# Mutating a nanobody against a TfoX N-terminal domain-containing protein

The target is a TfoX N-terminal domain-containing protein from Hyphomicrobiales.

Target sequence: MLSQGELDDLFCAFGPVRTRPMFGGGGLYADGLMFAIDVDDCIFLKADSSLAEELERRGCRRFAYLARGREVKLNFWSVPEDALDAPEEMARLAHAALAYARSVAEQKARSGKARSSRPHKPPR

Starting nanobody (VHH), numbered sequentially along the chain: QVQLVESGGGLVQAGGSLRLSCAASGYTIDYYGMGWYRQAPGKERELVAGISPTGSSTYYADSVKGRFTISRDNAKNTVYLQMNSLKPEDTAVYYCAAAYIDDPDSAYWGQGTQVTVSS

In silico complex, binder last:
Amino acid sequence: MLSQGELDDLFCAFGPVRTRPMFGGGGLYADGLMFAIDVDDCIFLKADSSLAEELERRGCRRFAYLARGREVKLNFWSVPEDALDAPEEMARLAHAALAYARSVAEQKARSGKARSSRPHKPPR
Amino acid sequence: QVQLVESGGGLVQAGGSLRLSCAASGYTIDYYGMGWYRQAPGKERELVAGISPTGSSTYYADSVKGRFTISRDNAKNTVYLQMNSLKPEDTAVYYCAAAYIDDPDSAYWGQGTQVTVSS
């Protein structure tokens, strides 16, 4: 996982980012919402369809892993390398990811869904 | 539904070792990140070790690095915590947890197993 100092540098134009350790990596939080993950020092941003299309065009990768012979794809995409040295571009991308995280959280709250006693089903 | 059952806890002298097991049933763990949390009386529950769905990435709290090892055997639907060089400060109830890595706040939990380390 990236250190807090490294995160502060990468996100200096975006704002404060807090990490929480998770299963095999770290969650990156702003405004109490997880907008990104850190797996093996690689940052993946939570991406709606619009951000995902942009990141795909820029050669970024979608986070995925193999389970039971099937690929499990998550709505998280790697940060483009040119953003690692460009604080305003990183901020633009991070704000887009945070906006999506907020919309997901608001939809979840509006639906009134009770938390399941079991984990989420994996995506296809 | 996933049911998680921890075992292997007990009383051990400082410097000793224990191996915890977490057996899952009702669903396969292949899709989930797995973690071991602990909670001592009057303290908040803390993530001690975590492992990604494939086992390719791990996390350890600073207090246990070099002493504890998390592993998973997806074929046996089981997660392990090998605890070496135990200290009295490791005394806690240890819980196994499973969650999808994009939603760690919706974890499924086991009932816990007590680990007591005597000086």

All structures here were modelled, so every effect on binding should be read as a prediction and not a measurement.

## 1. D105E

Asp105, in the binder's CDR3, only grazed the target's Arg20 and Tyr29. Lengthening it to glutamate left the modelled interface essentially unchanged, and the starting design was kept. Glu105 brushed Arg20 alone, so the extra reach apparently did not produce a firm charge pair.

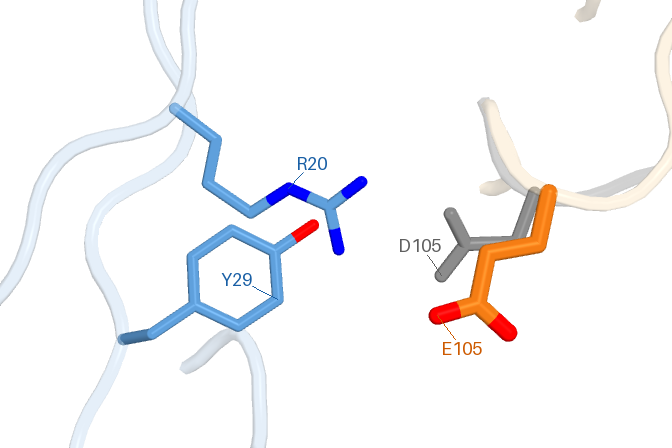
D105E beside target Arg20 and Tyr29, with the old side chain gray, the new one orange and the target's residues blue. In every panel, a dashed line is a polar contact in that particular model; only those that persist from model to model count as bonds in the text.

## 2. D105N

This mutant replaced the same lightly engaged aspartate with its neutral amide. Predicted binding stayed about level, and the mutation was dropped. Asn105 retained just a faint contact with the target's Tyr29, suggesting that the charge here contributed little in the starting design.

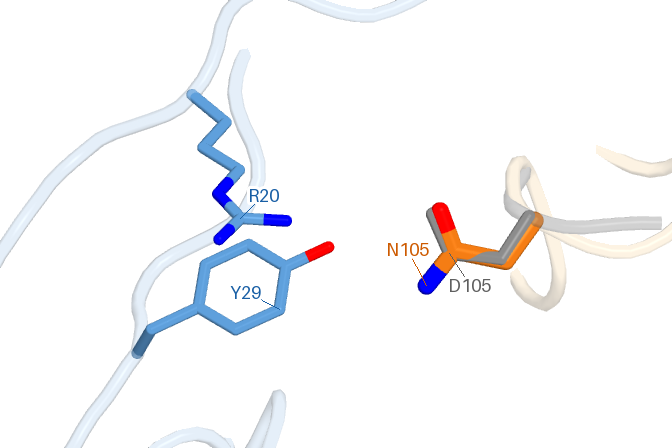
D105N with target Arg20 and Tyr29.

## 3. D103Y

Asp103 in CDR3 formed a salt bridge with the target's Lys108. Tyrosine in its place was computed to be roughly neutral and was not adopted. The ring scarcely reached Lys108, and the hydrogen bond from binder Thr28 to target Arg68 also disappeared. Neither interaction seems to have been essential, perhaps because water competes well for exposed polar groups.

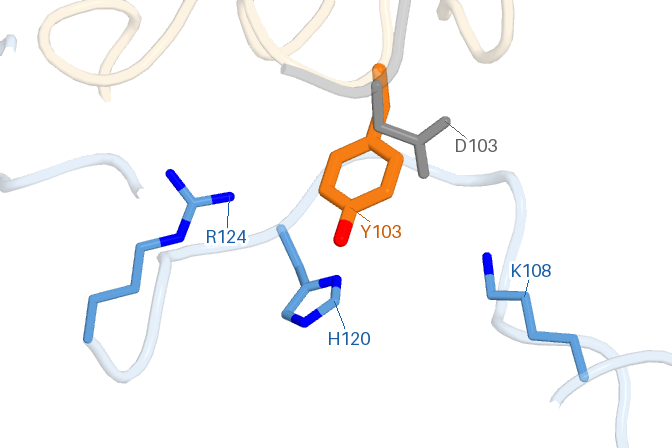
D103Y with target Lys108, His120 and Arg124.

## 4. D102E

Asp102 in CDR3 lay against the target's Leu74 and Phe76. The glutamate mutant was a better predicted binder and became the best design so far. Glu102 stayed on Phe76 but left Leu74. Elsewhere, binder Asp105 gained a hydrogen bond to target Tyr29, while binder Thr28 lost its bond to Arg68. The longer side chain may have let CDR3 settle more comfortably, though its own contacts do not explain the gain.

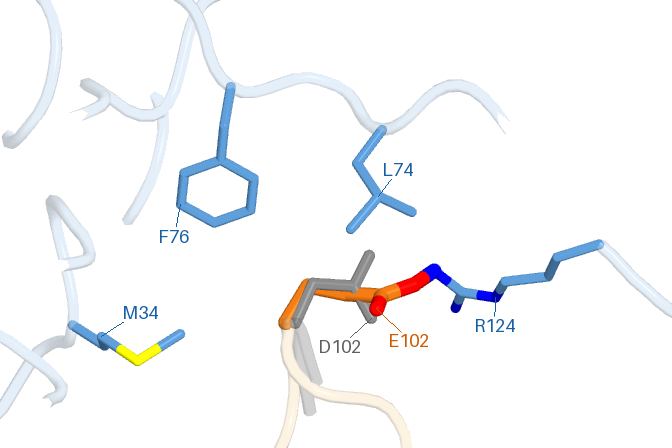
D102E with target Met34, Leu74, Phe76 and Arg124.

## 5. Y59L

Tyr59 in CDR2 rested on the target's Pro21. With leucine there, the modelled interface improved, and Y59L was carried forward alongside D102E. Leu59 touched target Met1, Pro21 and Gly24, although binder Leu47 lost contact with Met22. A branched hydrocarbon plausibly suited this largely nonpolar patch, at least in this background.

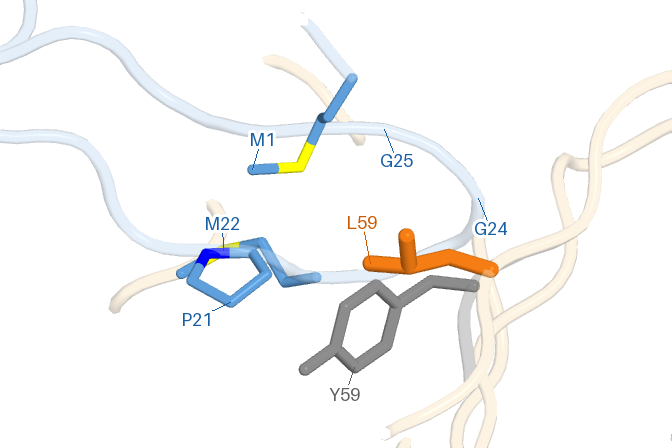
Y59L with target Met1, Pro21, Met22, Gly24 and Gly25.

## 6. Y31N

Tyr31 in CDR1 hydrogen-bonded through its backbone to the target's Tyr65 and lay across Ala67, Arg68, Val72 and Pro123. Asparagine was computed to be highly unfavorable, so tyrosine stayed. Asn31 preserved the backbone bond but none of the packing. New contacts from binder Thr54 to target Leu66 and binder Trp109 to target Pro122 did not compensate. The ring's broad surface was probably what mattered, and a small amide could not supply it.

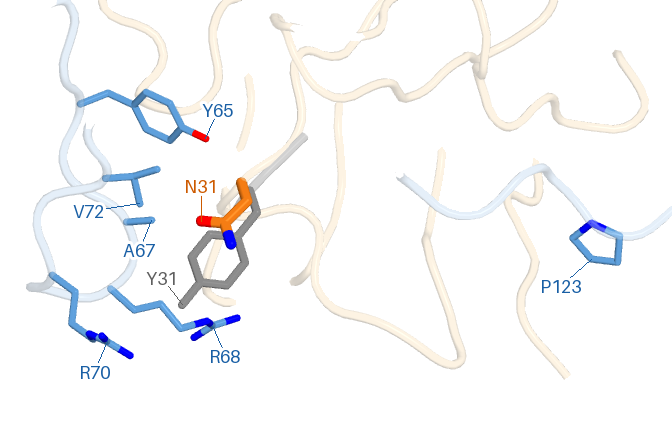
Y31N with target Tyr65, Ala67, Arg68, Val72 and Pro123.

## 7. S57P

Ser57 in CDR2 sat against the target's Gly24 and hydrogen-bonded to Asp40. The proline mutant was a poorer predicted binder and was set aside. Pro57 leaned on target Val39 and Asp40, without the hydrogen bond or the Gly24 contact. Proline has neither a hydroxyl nor a backbone NH to donate, which likely made it a poor neighbor for a carboxylate.

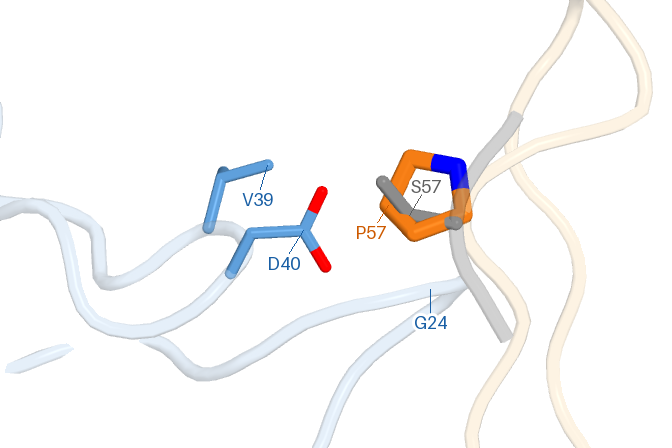
S57P with target Gly24, Val39 and Asp40.

## 8. T28P

Thr28 in CDR1 by now made only glancing contact with the target's Arg68. Proline at this position was expected to help, and it joined D102E and Y59L in the best design so far. Pro28 nestled against target Arg68 and Pro122. Binder Tyr27 gained a hydrogen bond to the backbone of target Pro119, and binder Glu102 picked up Leu74 and a salt bridge with Arg118. With no hydrogen bond left to sacrifice, the ring probably offered useful nonpolar surface and may have stiffened the loop.

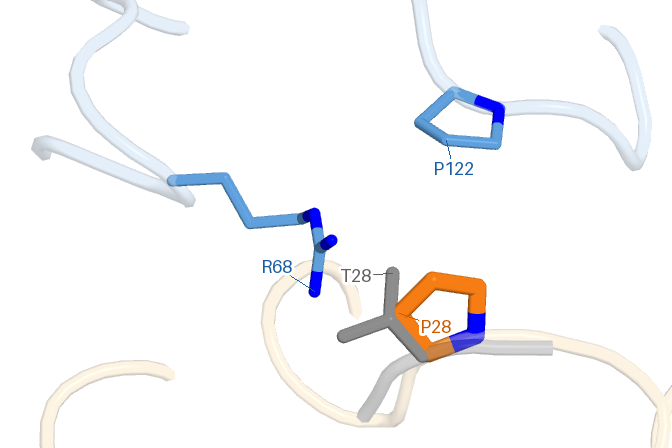
T28P with target Arg68 and Pro122.

## 9. D30S + L59P + P104D

In CDR1, Asp30 touched the target's Ala67 and Arg68 and formed a salt bridge with the latter. Leu59 in CDR2 covered target Met1, Pro21 and Gly24, and Pro104 in CDR3 met Met22, Phe23 and Met34. The modelled interface deteriorated severely, and the mutant was discarded. It could not be placed reliably on the target, so its contacts are unknown. Removing a charge pair, putting proline into a likely strand and bringing a carboxylate to a hydrophobic patch could each have cost something, but this mutant cannot separate them.

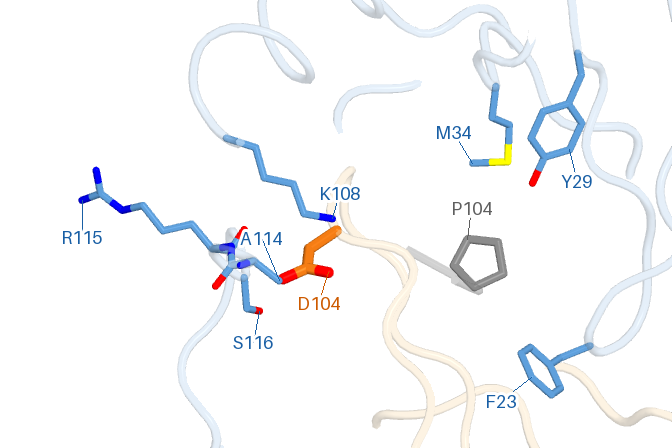
P104D, with the mutant superimposed on the earlier design's pose, near target Phe23, Tyr29, Met34 and Lys108.

## 10. L59Y

This mutation restored the original tyrosine where Leu59 contacted the target's Met1, Pro21 and Gly24. It made little difference to predicted binding, and leucine remained for the time being. Tyr59 reached Met1 and Pro21, while binder Tyr27 lost its bond to the target Pro119 backbone. Leucine's earlier advantage thus seemed to depend on context: with Pro28 present, either large side chain served.

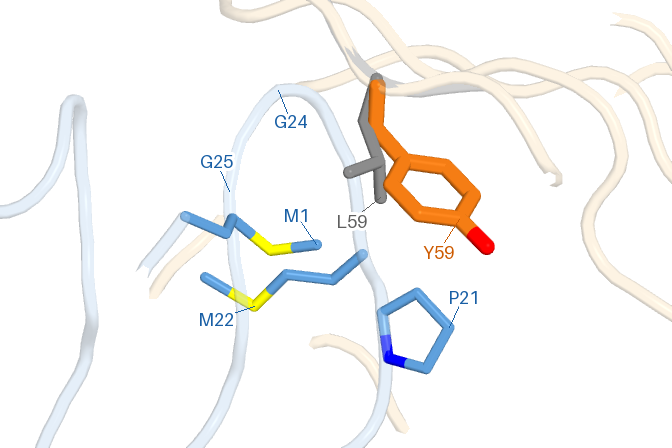
L59Y with target Met1, Pro21, Met22, Gly24 and Gly25.

## 11. D30N + I51L + A99I

Asp30 lay against the target's Ala67 and paired with Arg68. Ile51 in CDR2 skimmed target Phe23 and Gly24, and Ala99 in CDR3 touched Phe23. Together the mutations were expected to hurt badly, and none was kept.

The binder shifted on the target. Asn30 contacted only Ala67, Leu51 remained peripheral, and Ile99 met Met22 instead of Phe23. Binder Ile101 gained contacts with target Phe23 and Ile37, but binder Tyr27 lost its hold on Pro119 and His120. The missing charge at 30 or the added bulk at 99 may have displaced the binder, though neither was isolated.

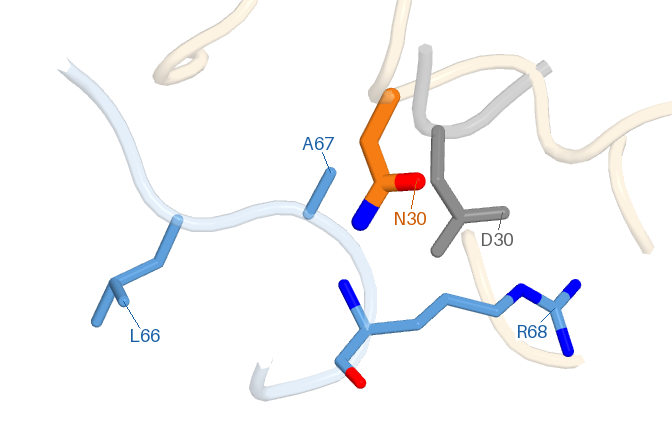
D30N with target Leu66, Ala67 and Arg68.

## 12. G33S + L59Y + S106N

Gly33 in CDR1 was only loosely in touch with the target's Phe23, as was Ser106 in CDR3 with Ala114. Leu59 still covered target Met1, Pro21 and Gly24. This combination was computed to be favorable and became the best design so far, retaining T28P and D102E.

Ser33 pressed against Phe23, Tyr59 contacted Met1, Pro21 and Phe23, and Asn106 merely grazed Arg115. Binder Ser52 and Ser57 also closed in on Phe23, and Ser57 gained a hydrogen bond to the Gly24 backbone. Meanwhile binder Asp30 lost its salt bridge, and binder Tyr27 lost bonds to the backbone of target His120 and Lys121. Better enclosure of Phe23 is the likely benefit. L59Y alone had been neutral, but the gain cannot be assigned to any one mutation.

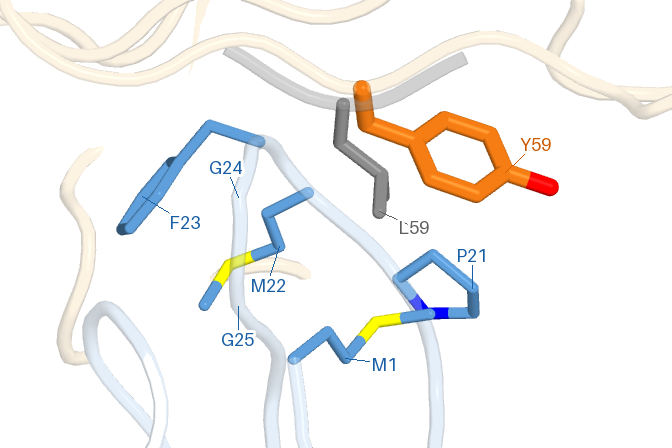
L59Y with target Met1, Pro21, Met22, Phe23, Gly24 and Gly25.

## 13. D30S

Asp30 now rested against the target's Arg68 without a salt bridge. Serine made a much poorer predicted binder, so aspartate was retained. Ser30 barely reached target Tyr65, Ala67 and Arg68. In CDR2, Ser57 lost its Phe23 contact and its bond to Gly24, and Tyr59 left Met1. Aspartate may help position the binder through both packing and attraction to Arg68. This mutation could also account for much of the loss in mutant 9.

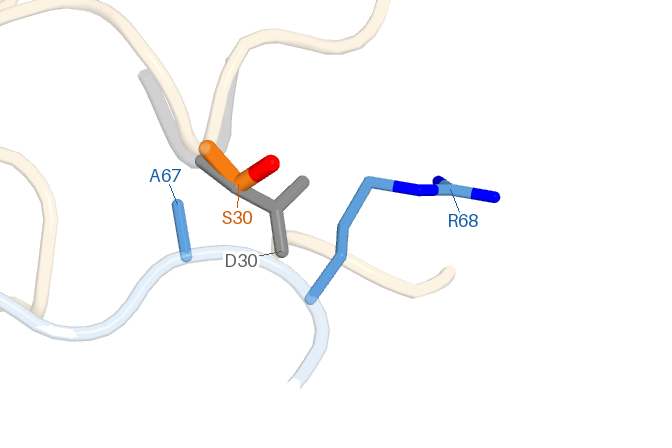
D30S with target Ala67 and Arg68.

## 14. T58L

Thr58 in CDR2 shared a backbone-to-backbone hydrogen bond with the target's Gly24. Leucine had no appreciable computed effect and was not taken forward. Leu58 made the same bond, as one might expect of an interaction that does not use the side chain. The salt bridge from binder Asp30 to target Arg68 returned without evident benefit.

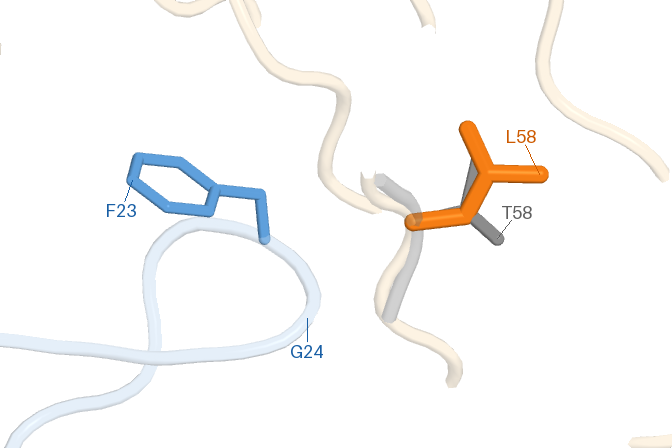
T58L with target Phe23 and Gly24.

## 15. Y31I + Y32W + Y108H

Tyr31 kept its backbone bond to the target's Tyr65 and covered Ala67, Arg68 and Val72. Its CDR1 neighbor Tyr32 had no consistent partner, and Tyr108 in CDR3 lay on target Pro119. The modelled interface deteriorated sharply with these three mutations, and they were rejected.

Ile31 held the backbone bond but traded the ring's contacts for target Pro122. Neither Trp32 nor His108 engaged the target steadily. Binder Ser52 and Ser57 came away from Phe23, and Ser57 lost its bond to Gly24. Losing the ring at 31 is a plausible cause, given Y31N, although the other mutations may have contributed.

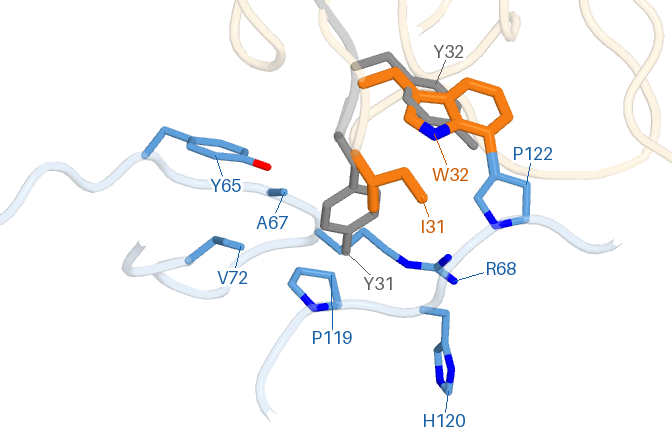
Y31I and Y32W with target Tyr65, Ala67, Arg68, Val72, Pro119 and Pro122.

## 16. Y59D

Tyr59 spanned the target's Met1, Pro21 and Phe23. Aspartate there was expected to hurt substantially, and the best design so far stood. Asp59 made only marginal contact with Met1, Pro21 and Gly24. Binder Ser52 and Ser57 lost Phe23, which met binder Tyr37 and Ala97 instead, and the backbone bond from binder Thr58 to Gly24 broke. A short, charged side chain probably could not cover the nonpolar patch that both leucine and tyrosine had suited.

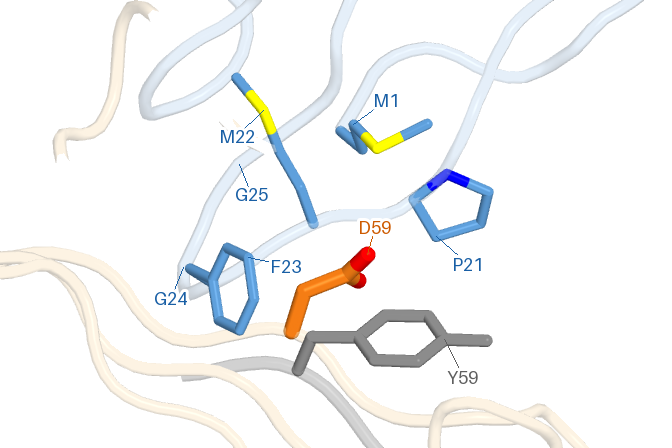
Y59D with target Met1, Pro21, Met22, Phe23, Gly24 and Gly25.

## The final design and what the predictions favor

The best design overall was mutant 12, a far better predicted binder than the start, with a confidently modelled interface. It carried T28P + G33S + D102E + S106N, with position 59 back at its original tyrosine.

Final sequence: QVQLVESGGGLVQAGGSLRLSCAASGYPIDYYSMGWYRQAPGKERELVAGISPTGSSTYYADSVKGRFTISRDNAKNTVYLQMNSLKPEDTAVYYCAAAYIEDPDNAYWGQGTQVTVSS

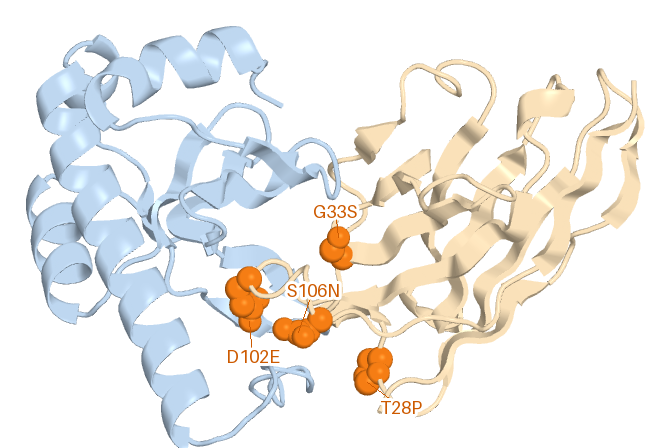
The whole final complex, with the target pale blue, the binder pale orange and the side chains that differ from the start shown as orange spheres.

The predictions favored close coverage of the target's Pro21 to Gly24 stretch. Binder Ser33, Ser52, Ser57, Tyr59 and Ile101 surrounded Phe23. Position 59 did best with a large residue offering nonpolar surface, leucine or tyrosine, and poorly with aspartate. At 57, serine, which hydrogen-bonded to target Asp40 and Gly24, was preferred to proline.

Along the target's Tyr65 to Val72 stretch, the models favored proline at binder position 28, aspartate at 30 and tyrosine at 31. Serine at 30 and asparagine at 31 were each very costly, and preserving the backbone bond to Tyr65 was not enough.

In CDR3, glutamate was preferred to aspartate at 102, beside target Phe76. Ile101 also touched target Ile37, Phe63, Tyr65 and Leu74, and Pro104 met Met22 and Met34, so both look worth keeping nonpolar, though neither was mutated alone. Binder positions 58, 103 and 105 tolerated the substitutions tried, although Asp105 later paired with target Arg20 and Tyr29. Overall, the predictions argue against shrinking the side chains at 30, 31 and 59, or giving up their packing in pursuit of polar contacts.